A binder for this site on the nucleoside monophosphate kinase of Stenotrophomonas faces a mixed chemical problem. The surface places aromatic rings and prolines beside polar and charged side chains, so a partner must cover the nonpolar parts while accommodating the charges. No experimental data stand behind what follows: structures and outcomes alike are computed.

Target sequence: MKPDRQLVCVLGAPGTGKGTQGKLLASYLQGVHVSVGDLIRESEAAGRRVPKDRKTKLADTAATMELIMAAAGDVAGTVVLDGFPRHASQVEALLAMPWPCRTAIDLRVTFPVAFARMKGRGRDGEDPGRIAQRHTMHDINRPGLEVALAAARIALVPVDGEGTVDEVQNLCRNVIHSYCG

Starting binder, a 75-residue minibinder: MSFKFDPDLDPEDLADQLVEAFSEYQKEGISEDEFREYLDKVFKEYRERRDLIDEDEVRDLKKLADRIMMIVRLQ

Structure prediction before any mutation:
């Protein structure tokens, strides 16, 4: 029996701090942080290419779900899922997971701030044009995603991501206290 | 024009071409005005060479171009 299972999504454009905040939030909730971006990078580094949708440039939903389920295992409590869903078509997969999802935290920063953060990261090789492309795809996908989340009764809660790590984390925790009890 | 430009590409490949052109712009010391002229030409040629225009695809490509120009102004 797995009482009190829950899934909390941490969303936002590239460079909004999803990974940092998701890791801290999972630690706070004594749960597991699952970074979809890290899982895909790790799979490809191990020689297992993850197929991509040509139009959305997102990893195949079924392949992504396999990675998420393997990483989350049989967690009895909270999974903090960072970077999924990113497209309306992924919301049904989210609902099929064994952790009910009621809340998605939406980290919001302006593009100049997100861009500066991405340039300061230790991930060498991020090309400014590819950064622009990733942000553009995020913006293109967002309206459909918002509609799909609302239809699934998942609260998409904006959080100002421009403060310090601690300030943003406190806002994230307030969302959890308001929506998850 | 110094930038590579193939107006017959599908919109997805045109997006990749814009990113490549931006990379060349950053390396070459080309003026912001010259790069803006290149972008205007891309959209003009796209519309002129297609029998059927998908306005959503044009809008999406313009969003990318706008984002690129934001980076130009930040740098």
């Amino acid at each position: 029996m797995k009482p009190d299972r829950q899934l909390v999504c941490v969303l936002g454009a590239p460079g909004t701090g999803k990974g940092t905040q998701g890791k801290l939030l999972a630690s706070y909730l004594q749960g597991v942080h699952v970074s979809v971006g890290d899982l895909i990078r790790e799979s490809e580094a191990a020689g297992r290419r993850v197929p991509k949708d040509r139009k959305t440039k997102l990893a195949d939903t079924a392949a992504t779900m396999e990675l998420i389920m393997a990483a989350a295992g049989d967690v009895a409590g909270t999974v903090v899922l960072d970077g999924f869903p990113r497209h309306a078509s992924q919301v049904e997969a989210l609902l099929a997971m064994p952790w009910p999802c009621r809340t998605a935290i939406d980290l919001r920063v302006t593009f100049p701030v997100a861009f500066a953060r991405m340039k300061g990261r230790g991930r060498d090789g991020e090309d400014p044009g590819r950064i622009a492309q990733r942000h553009t795809m995020h913006d293109i996908n967002r309206p459909g995603l918002e509609v799909a989340l609302a239809a699934a009764r998942i609260a998409l809660v904006p959080v100002d991501g421009e403060g310090t790590v601690d300030e943003v984390q406190n806002l994230c925790r307030n969302v959890i206290h308001s929506y998850c009890g | 024009m110094s930038f590579k430009f193939d107006p017959d590409l599908d919109p997805e490949d045109l997006a990749d071409q814009l990113v490549e052109a931006f990379s060349e712009y950053q390396k070459e010391g080309i003026s912001e005005d010259e790069f803006r002229e290149y972008l205007d030409k891309v959209f003009k040629e796209y519309r002129e060479r297609r029998d059927l225009i998908d306005e959503d695809e044009v809008r999406d490509l313009k969003k990318l171009a706008d984002r690129i120009m934001m980076i130009v102004r930040l740098q």

The binder meets the target with helices 1 and 3. Each trial changes the parent, meaning the best design so far, and is compared with it.

## Trial 1: L9F

Under L9F, the predicted affinity stays about where it was. Neither leucine nor phenylalanine at this binder loop position makes a steady target contact. The salt bridge from binder Asp16 to target Lys57 disappears, apparently at little cost. The parent is kept.

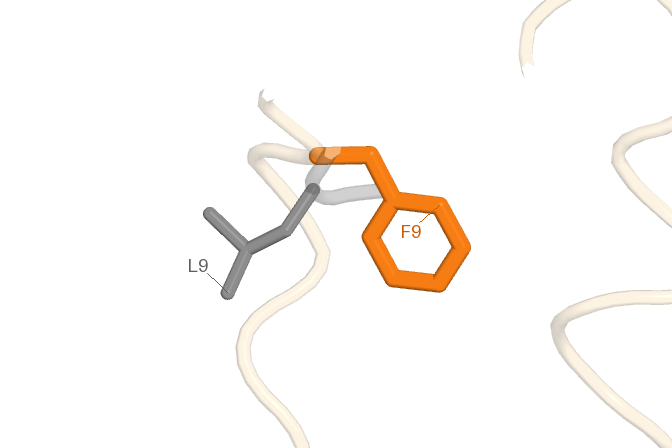
L9F, with no target residue near enough to draw; close-ups show old side chains in gray, new ones in orange and target residues in blue. Only one of the repeated predictions is pictured each time, with dashes for its possible hydrogen bonds; the text goes by what most predictions agree on, which may be fewer bonds.

## Trial 2: E12L + R67E + L74I

Should E12L + R67E + L74I be adopted, the target is expected to be held more weakly. On helix 3, Arg67 forms a salt bridge with target Asp139. Glutamate gains hydrogen bonds to target His135 and Thr136 but sets a negative charge beside that aspartate, a plausible penalty. Binder Ile74 keeps target Pro112 and loses Phe115, while binder Leu12 meets target Lys57. The blame cannot be apportioned, and the parent stays.

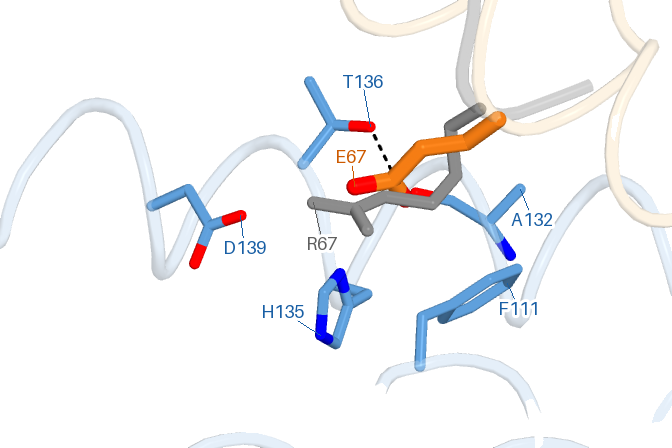
R67E with target Phe111, His135, Thr136 and Asp139.

## Trial 3: D60I

Assessed by prediction, D60I underperforms the parent. Both aspartate and isoleucine at this helix 3 position rest against target Ile140. A nonpolar partner might seem the natural match, and small contacts even appear elsewhere, so the contacts do not explain the decline. Asp60 is retained.

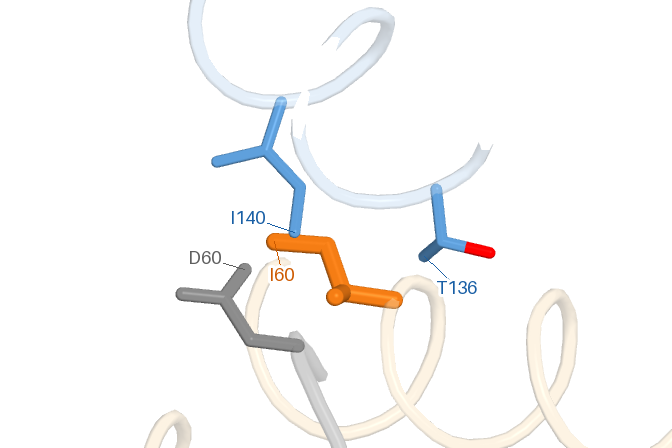
D60I with target Thr136 and Ile140.

## Trial 4: F5P + E12P + R67Y

Under F5P + E12P + R67Y, the computed affinity hardly moves. Binder Tyr67 trades the salt bridge to target Asp139 for a hydrogen bond, and its ring lies along target Phe111, Ala132, His135 and Thr136. Binder Pro12 meets target Lys55, and loop position 5 stays out of contact. The changes may be individually neutral or may cancel, and none is kept.

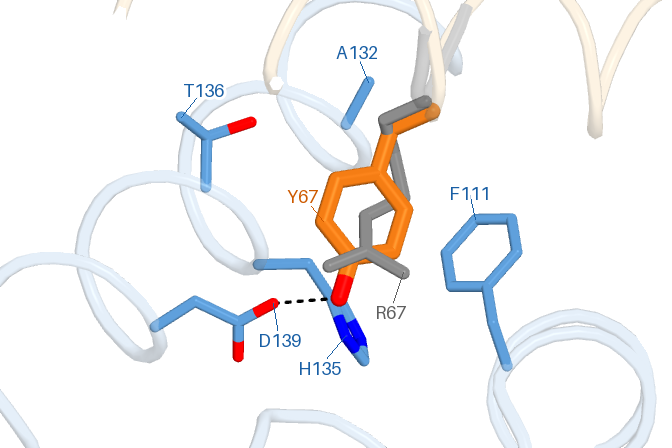
R67Y with target Phe111, Ala132, His135, Thr136 and Asp139.

## Trial 5: D16S

Should D16S be adopted, the modelled hold on the target weakens. From helix 1, Asp16 forms salt bridges with target Lys57 and Arg130 and a hydrogen bond with Gln133. Serine, shorter and uncharged, keeps none of them. This single change suggests that the carboxylate's network matters as a whole, although the Lys57 bridge alone seemed expendable in trial 1. Asp16 remains.

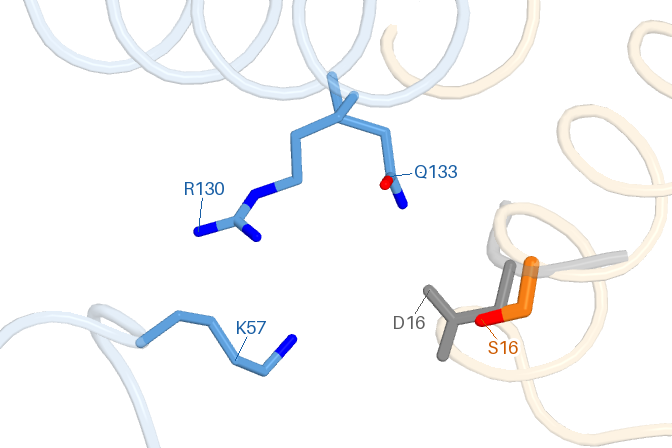
D16S with target Lys57, Arg130 and Gln133.

## Trial 6: L52P + R67Y + I68M

With L52P + R67Y + I68M, the binder is predicted to outperform the parent. Binder Tyr67 again spreads over the target from Phe111 to Asp139, hydrogen bonding to the latter. Binder Pro52 is in a loop without steady target contact, and Met68, like the isoleucine before it, only grazes target Ala132. Elsewhere, binder Ser23 gains a hydrogen bond to target Asp127, and binder Lys63 reaches target Asp139.

Tyrosine makes the most visible difference, but it brought no net gain with other companions in trial 4, so the credit belongs to the set. All three changes enter the parent.

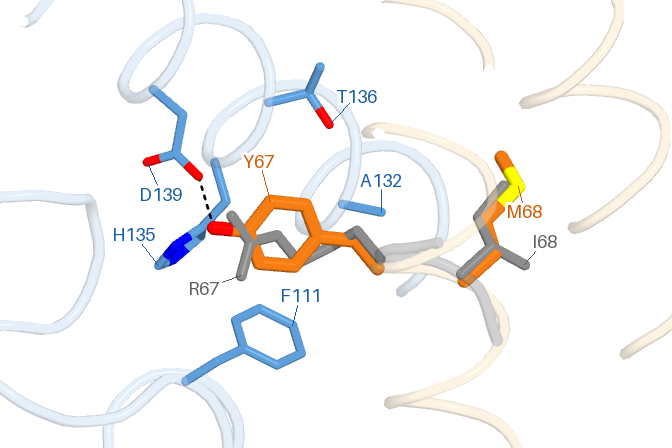
R67Y and I68M with target Phe111, Ala132, His135, Thr136 and Asp139.

## Trial 7: D60Q + K63R + L64P

Under D60Q + K63R + L64P, the predicted affinity falls steeply. Binder Leu64 lies against target Ala132, Gln133 and Thr136, of which proline keeps only Thr136. Proline also lacks the backbone NH that a helix needs, so it may distort helix 3. Binder Arg63 preserves lysine's contacts, but Gln60 leaves target Ile140, and binder Asp16 loses its bridge to target Arg130. The set is discarded.

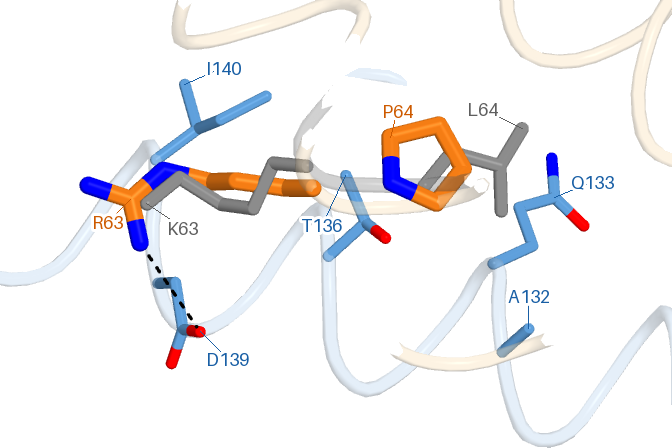
K63R and L64P with target Ala132, Gln133, Thr136, Asp139 and Ile140.

## Trial 8: D60R + L64Y + I71F

Should D60R + L64Y + I71F be adopted, the target is expected to be held far more weakly. Binder Ile71 sits among target Phe111, Phe115, Pro128 and Ala132, whereas phenylalanine reaches only Phe115 and Pro128. Binder Tyr64 also loses target Ala132, suggesting that the rings are too bulky to settle here. Binder Arg60 still touches target Ile140 but reverses the charge, which may contribute. The parent stands.

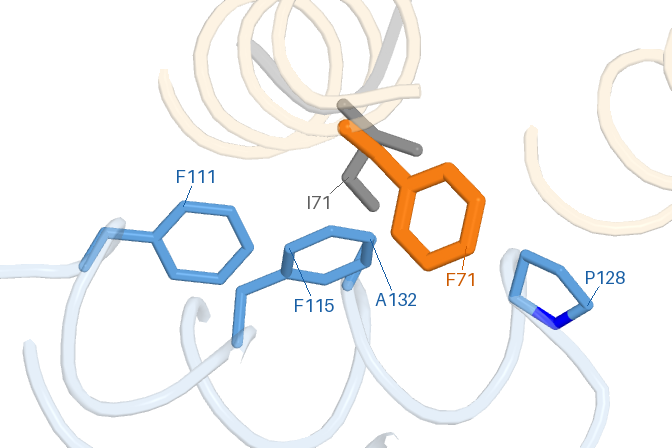
I71F with target Phe111, Phe115, Pro128 and Ala132.

## Trial 9: L74A

Assessed by prediction, L74A performs much like the parent. Near the end of helix 3, alanine gives up leucine's contacts with target Phe111, Pro112 and Phe115. Binder Met70 picks up target Pro112, and binder Glu12 gains a salt bridge with target Arg54. Either these compensate or this edge of the interface contributes little. Leu74 stays.

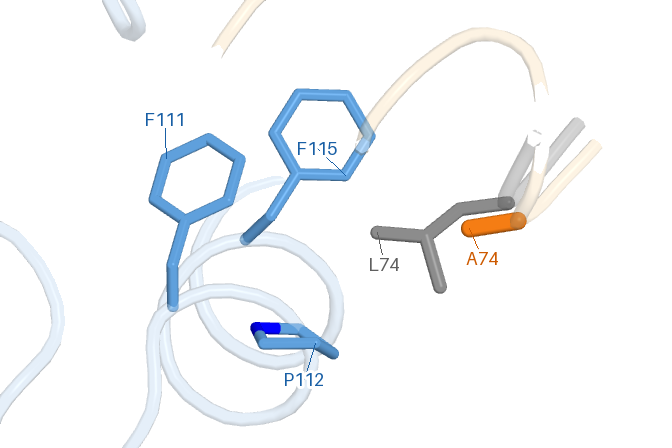
L74A with target Phe111, Pro112 and Phe115.

## Trial 10: D16T + K63E + Y67Q

Under D16T + K63E + Y67Q, the modelled affinity drops sharply. Binder Thr16 loses aspartate's whole polar network, as serine did. Binder Gln67 keeps target Phe111 and Ala132 but relinquishes His135, Thr136 and Asp139. Binder Glu63 only brushes the surface that lysine touched, and its charge matches that of target Asp139. Each change could plausibly cost something, and none is carried forward.

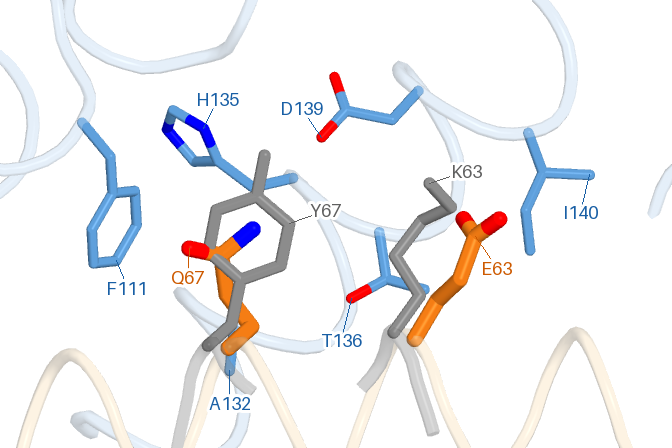
Y67Q and K63E with target Phe111, Ala132, His135, Thr136, Asp139 and Ile140.

## Trial 11: F22L + K63S + I71M

Should F22L + K63S + I71M be adopted, the computed hold on the target becomes much weaker. On helix 1, Leu22 keeps target Pro128 but loses Gly129. Binder Ser63 scarcely reaches target Thr136 and Asp139. Binder Met71 touches the same residues as isoleucine, though a flexible chain may fit them less snugly. Binder residues 12, 16 and 19 also shed contacts. The parent is kept.

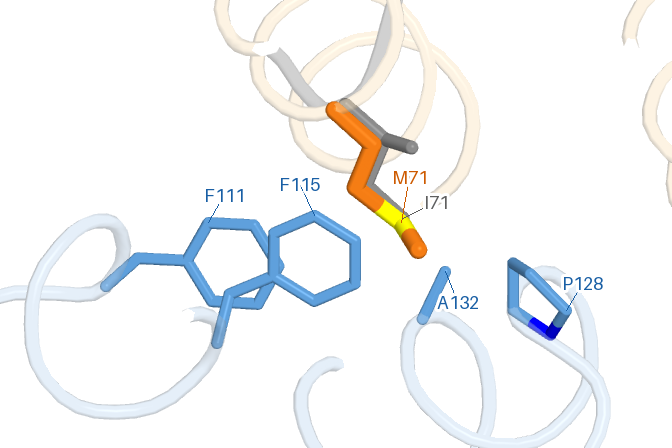
I71M with target Phe111, Phe115, Pro128 and Ala132.

## Trial 12: F22L

Assessed alone, F22L is predicted to perform about as well as the parent. Leucine again keeps target Pro128 and loses Gly129, and the binder's polar links to target Lys57 and Asp127 lapse. The ring therefore seems dispensable, and the large decline in trial 11 probably involves K63S, I71M or the combination. With no gain, Phe22 remains.

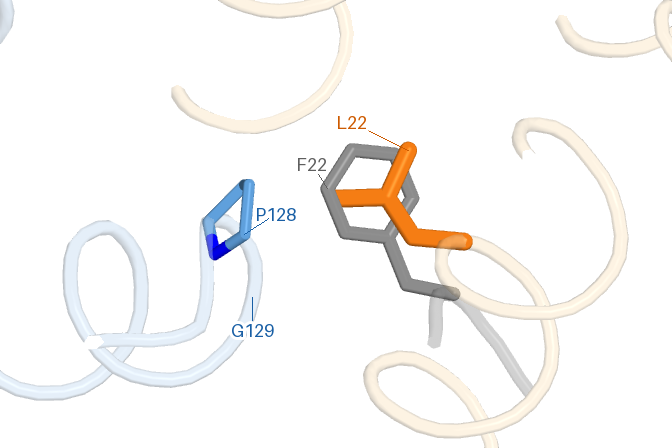
F22L with target Pro128 and Gly129.

## Trial 13: A15M

Under A15M, the predicted affinity moves upward. Alanine on helix 1 only skims target Gln133, while methionine extends to target Thr136 and Met137. Its long, nonpolar side chain probably covers surface that alanine leaves unused. Binder Glu12 also gains a salt bridge with target Arg54, while binder Lys63 loses target Asp139 and binder Leu74 loses target Phe111. As the only change, Met15 earns the credit and joins the parent.

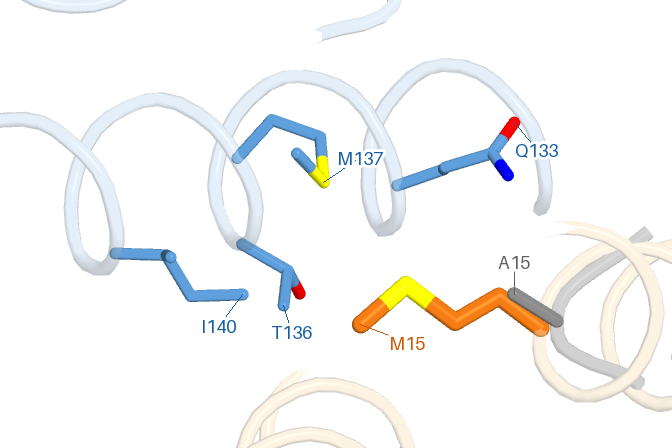
A15M with target Gln133, Thr136, Met137 and Ile140.

## Trial 14: D60K

Should D60K be adopted, the target is expected to be held less tightly. Lysine still touches target Ile140. Binder Lys63 gains a salt bridge with target Asp139, while binder Asp13 loses one with target Arg54. Since neutral isoleucine also fared worse, a positive charge is unlikely to be the whole explanation. Aspartate seems to offer something the contacts do not reveal, and it stays.

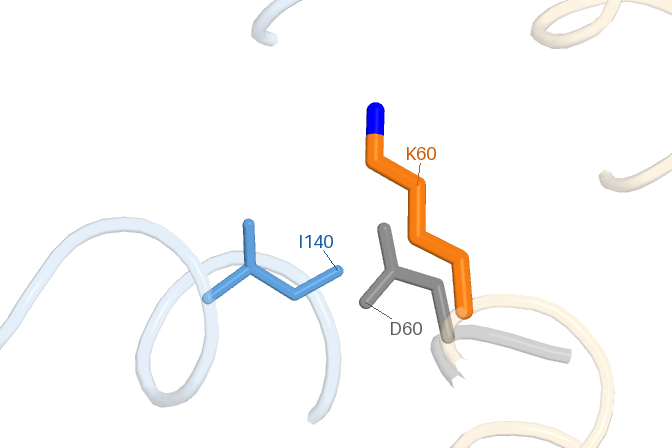
D60K with target Ile140.

## Trial 15: D10P

Assessed by prediction, D10P is roughly level with the parent. Binder Asp10, in a loop, only grazes target Arg54, and proline makes no steady contact, so there appears to be little to lose. Binder Leu74 regains target Phe111 without evident benefit. The parent is unchanged.

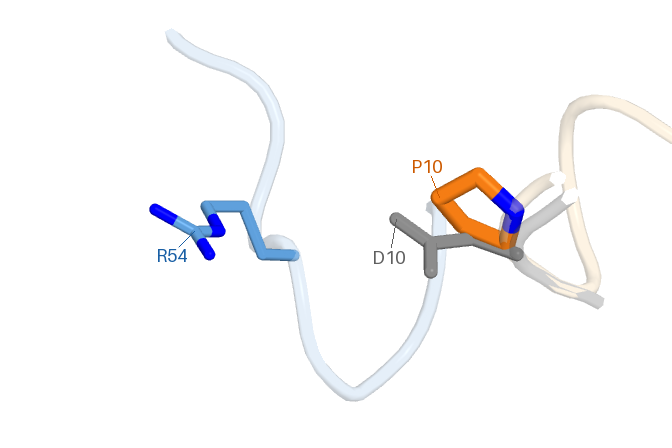
D10P with target Arg54.

## Trial 16: E12F + Q26D + Y67F

Under E12F + Q26D + Y67F, the modelled affinity moves downward. Binder Phe12 exchanges the salt bridge with target Arg54 for contacts with Lys55, Lys57 and Met137. Binder Phe67 covers the same surface as tyrosine but lacks the hydroxyl that bonds to target Asp139. Binder position 26 remains marginal to target Pro128. Either lost polar interaction could explain the decline, and the set is not kept.

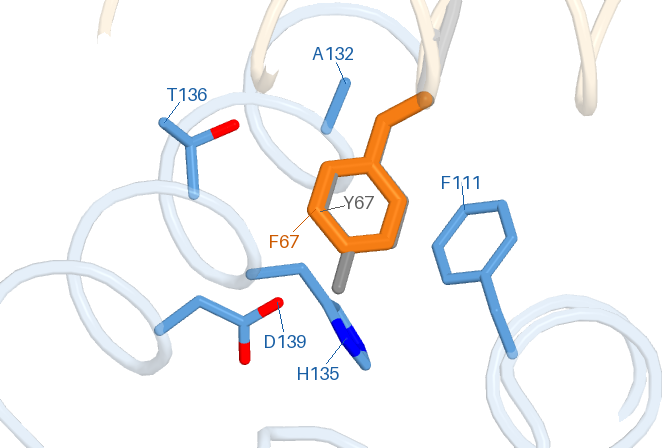
Y67F with target Phe111, Ala132, His135, Thr136 and Asp139.

## The resulting design

The best design is that of trial 13, carrying A15M + L52P + R67Y + I68M. It is predicted to bind far better than the starting binder, with a confidently modelled interface.

Final sequence: MSFKFDPDLDPEDLMDQLVEAFSEYQKEGISEDEFREYLDKVFKEYRERRDPIDEDEVRDLKKLADYMMMIVRLQ

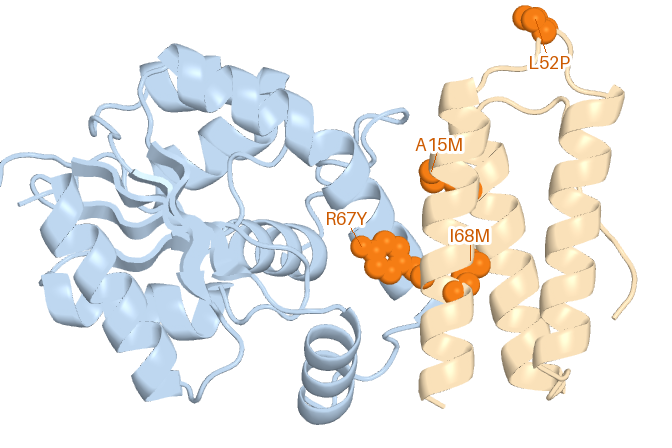
The final complex, with the target in pale blue, the binder in pale orange and side chains that differ from the start as orange spheres.

## What this target wants

On binder helix 1, the predictions favor aspartate at 16, facing target Lys57, Arg130 and Gln133, and a long nonpolar side chain such as methionine at 15, reaching target Thr136 and Met137. Single changes support both. Acidic binder residues at 12 and 13 complement target Arg54, though their separate value is untested.

On helix 3, single changes favor aspartate at 60 over isoleucine or lysine. Evidence from combined changes favors aliphatic Leu64 and Ile71 near target Ala132 and the phenylalanines, lysine at 63, and tyrosine at 67, whose ring covers the surface while its hydroxyl meets target Asp139.

Binder positions 9, 10, 22 and 74 tolerate the single substitutions tried. The predictions argue against short neutral residues at 16 and, less directly, against acids near target Asp139, proline within helix 3, and bulky rings at 64 and 71.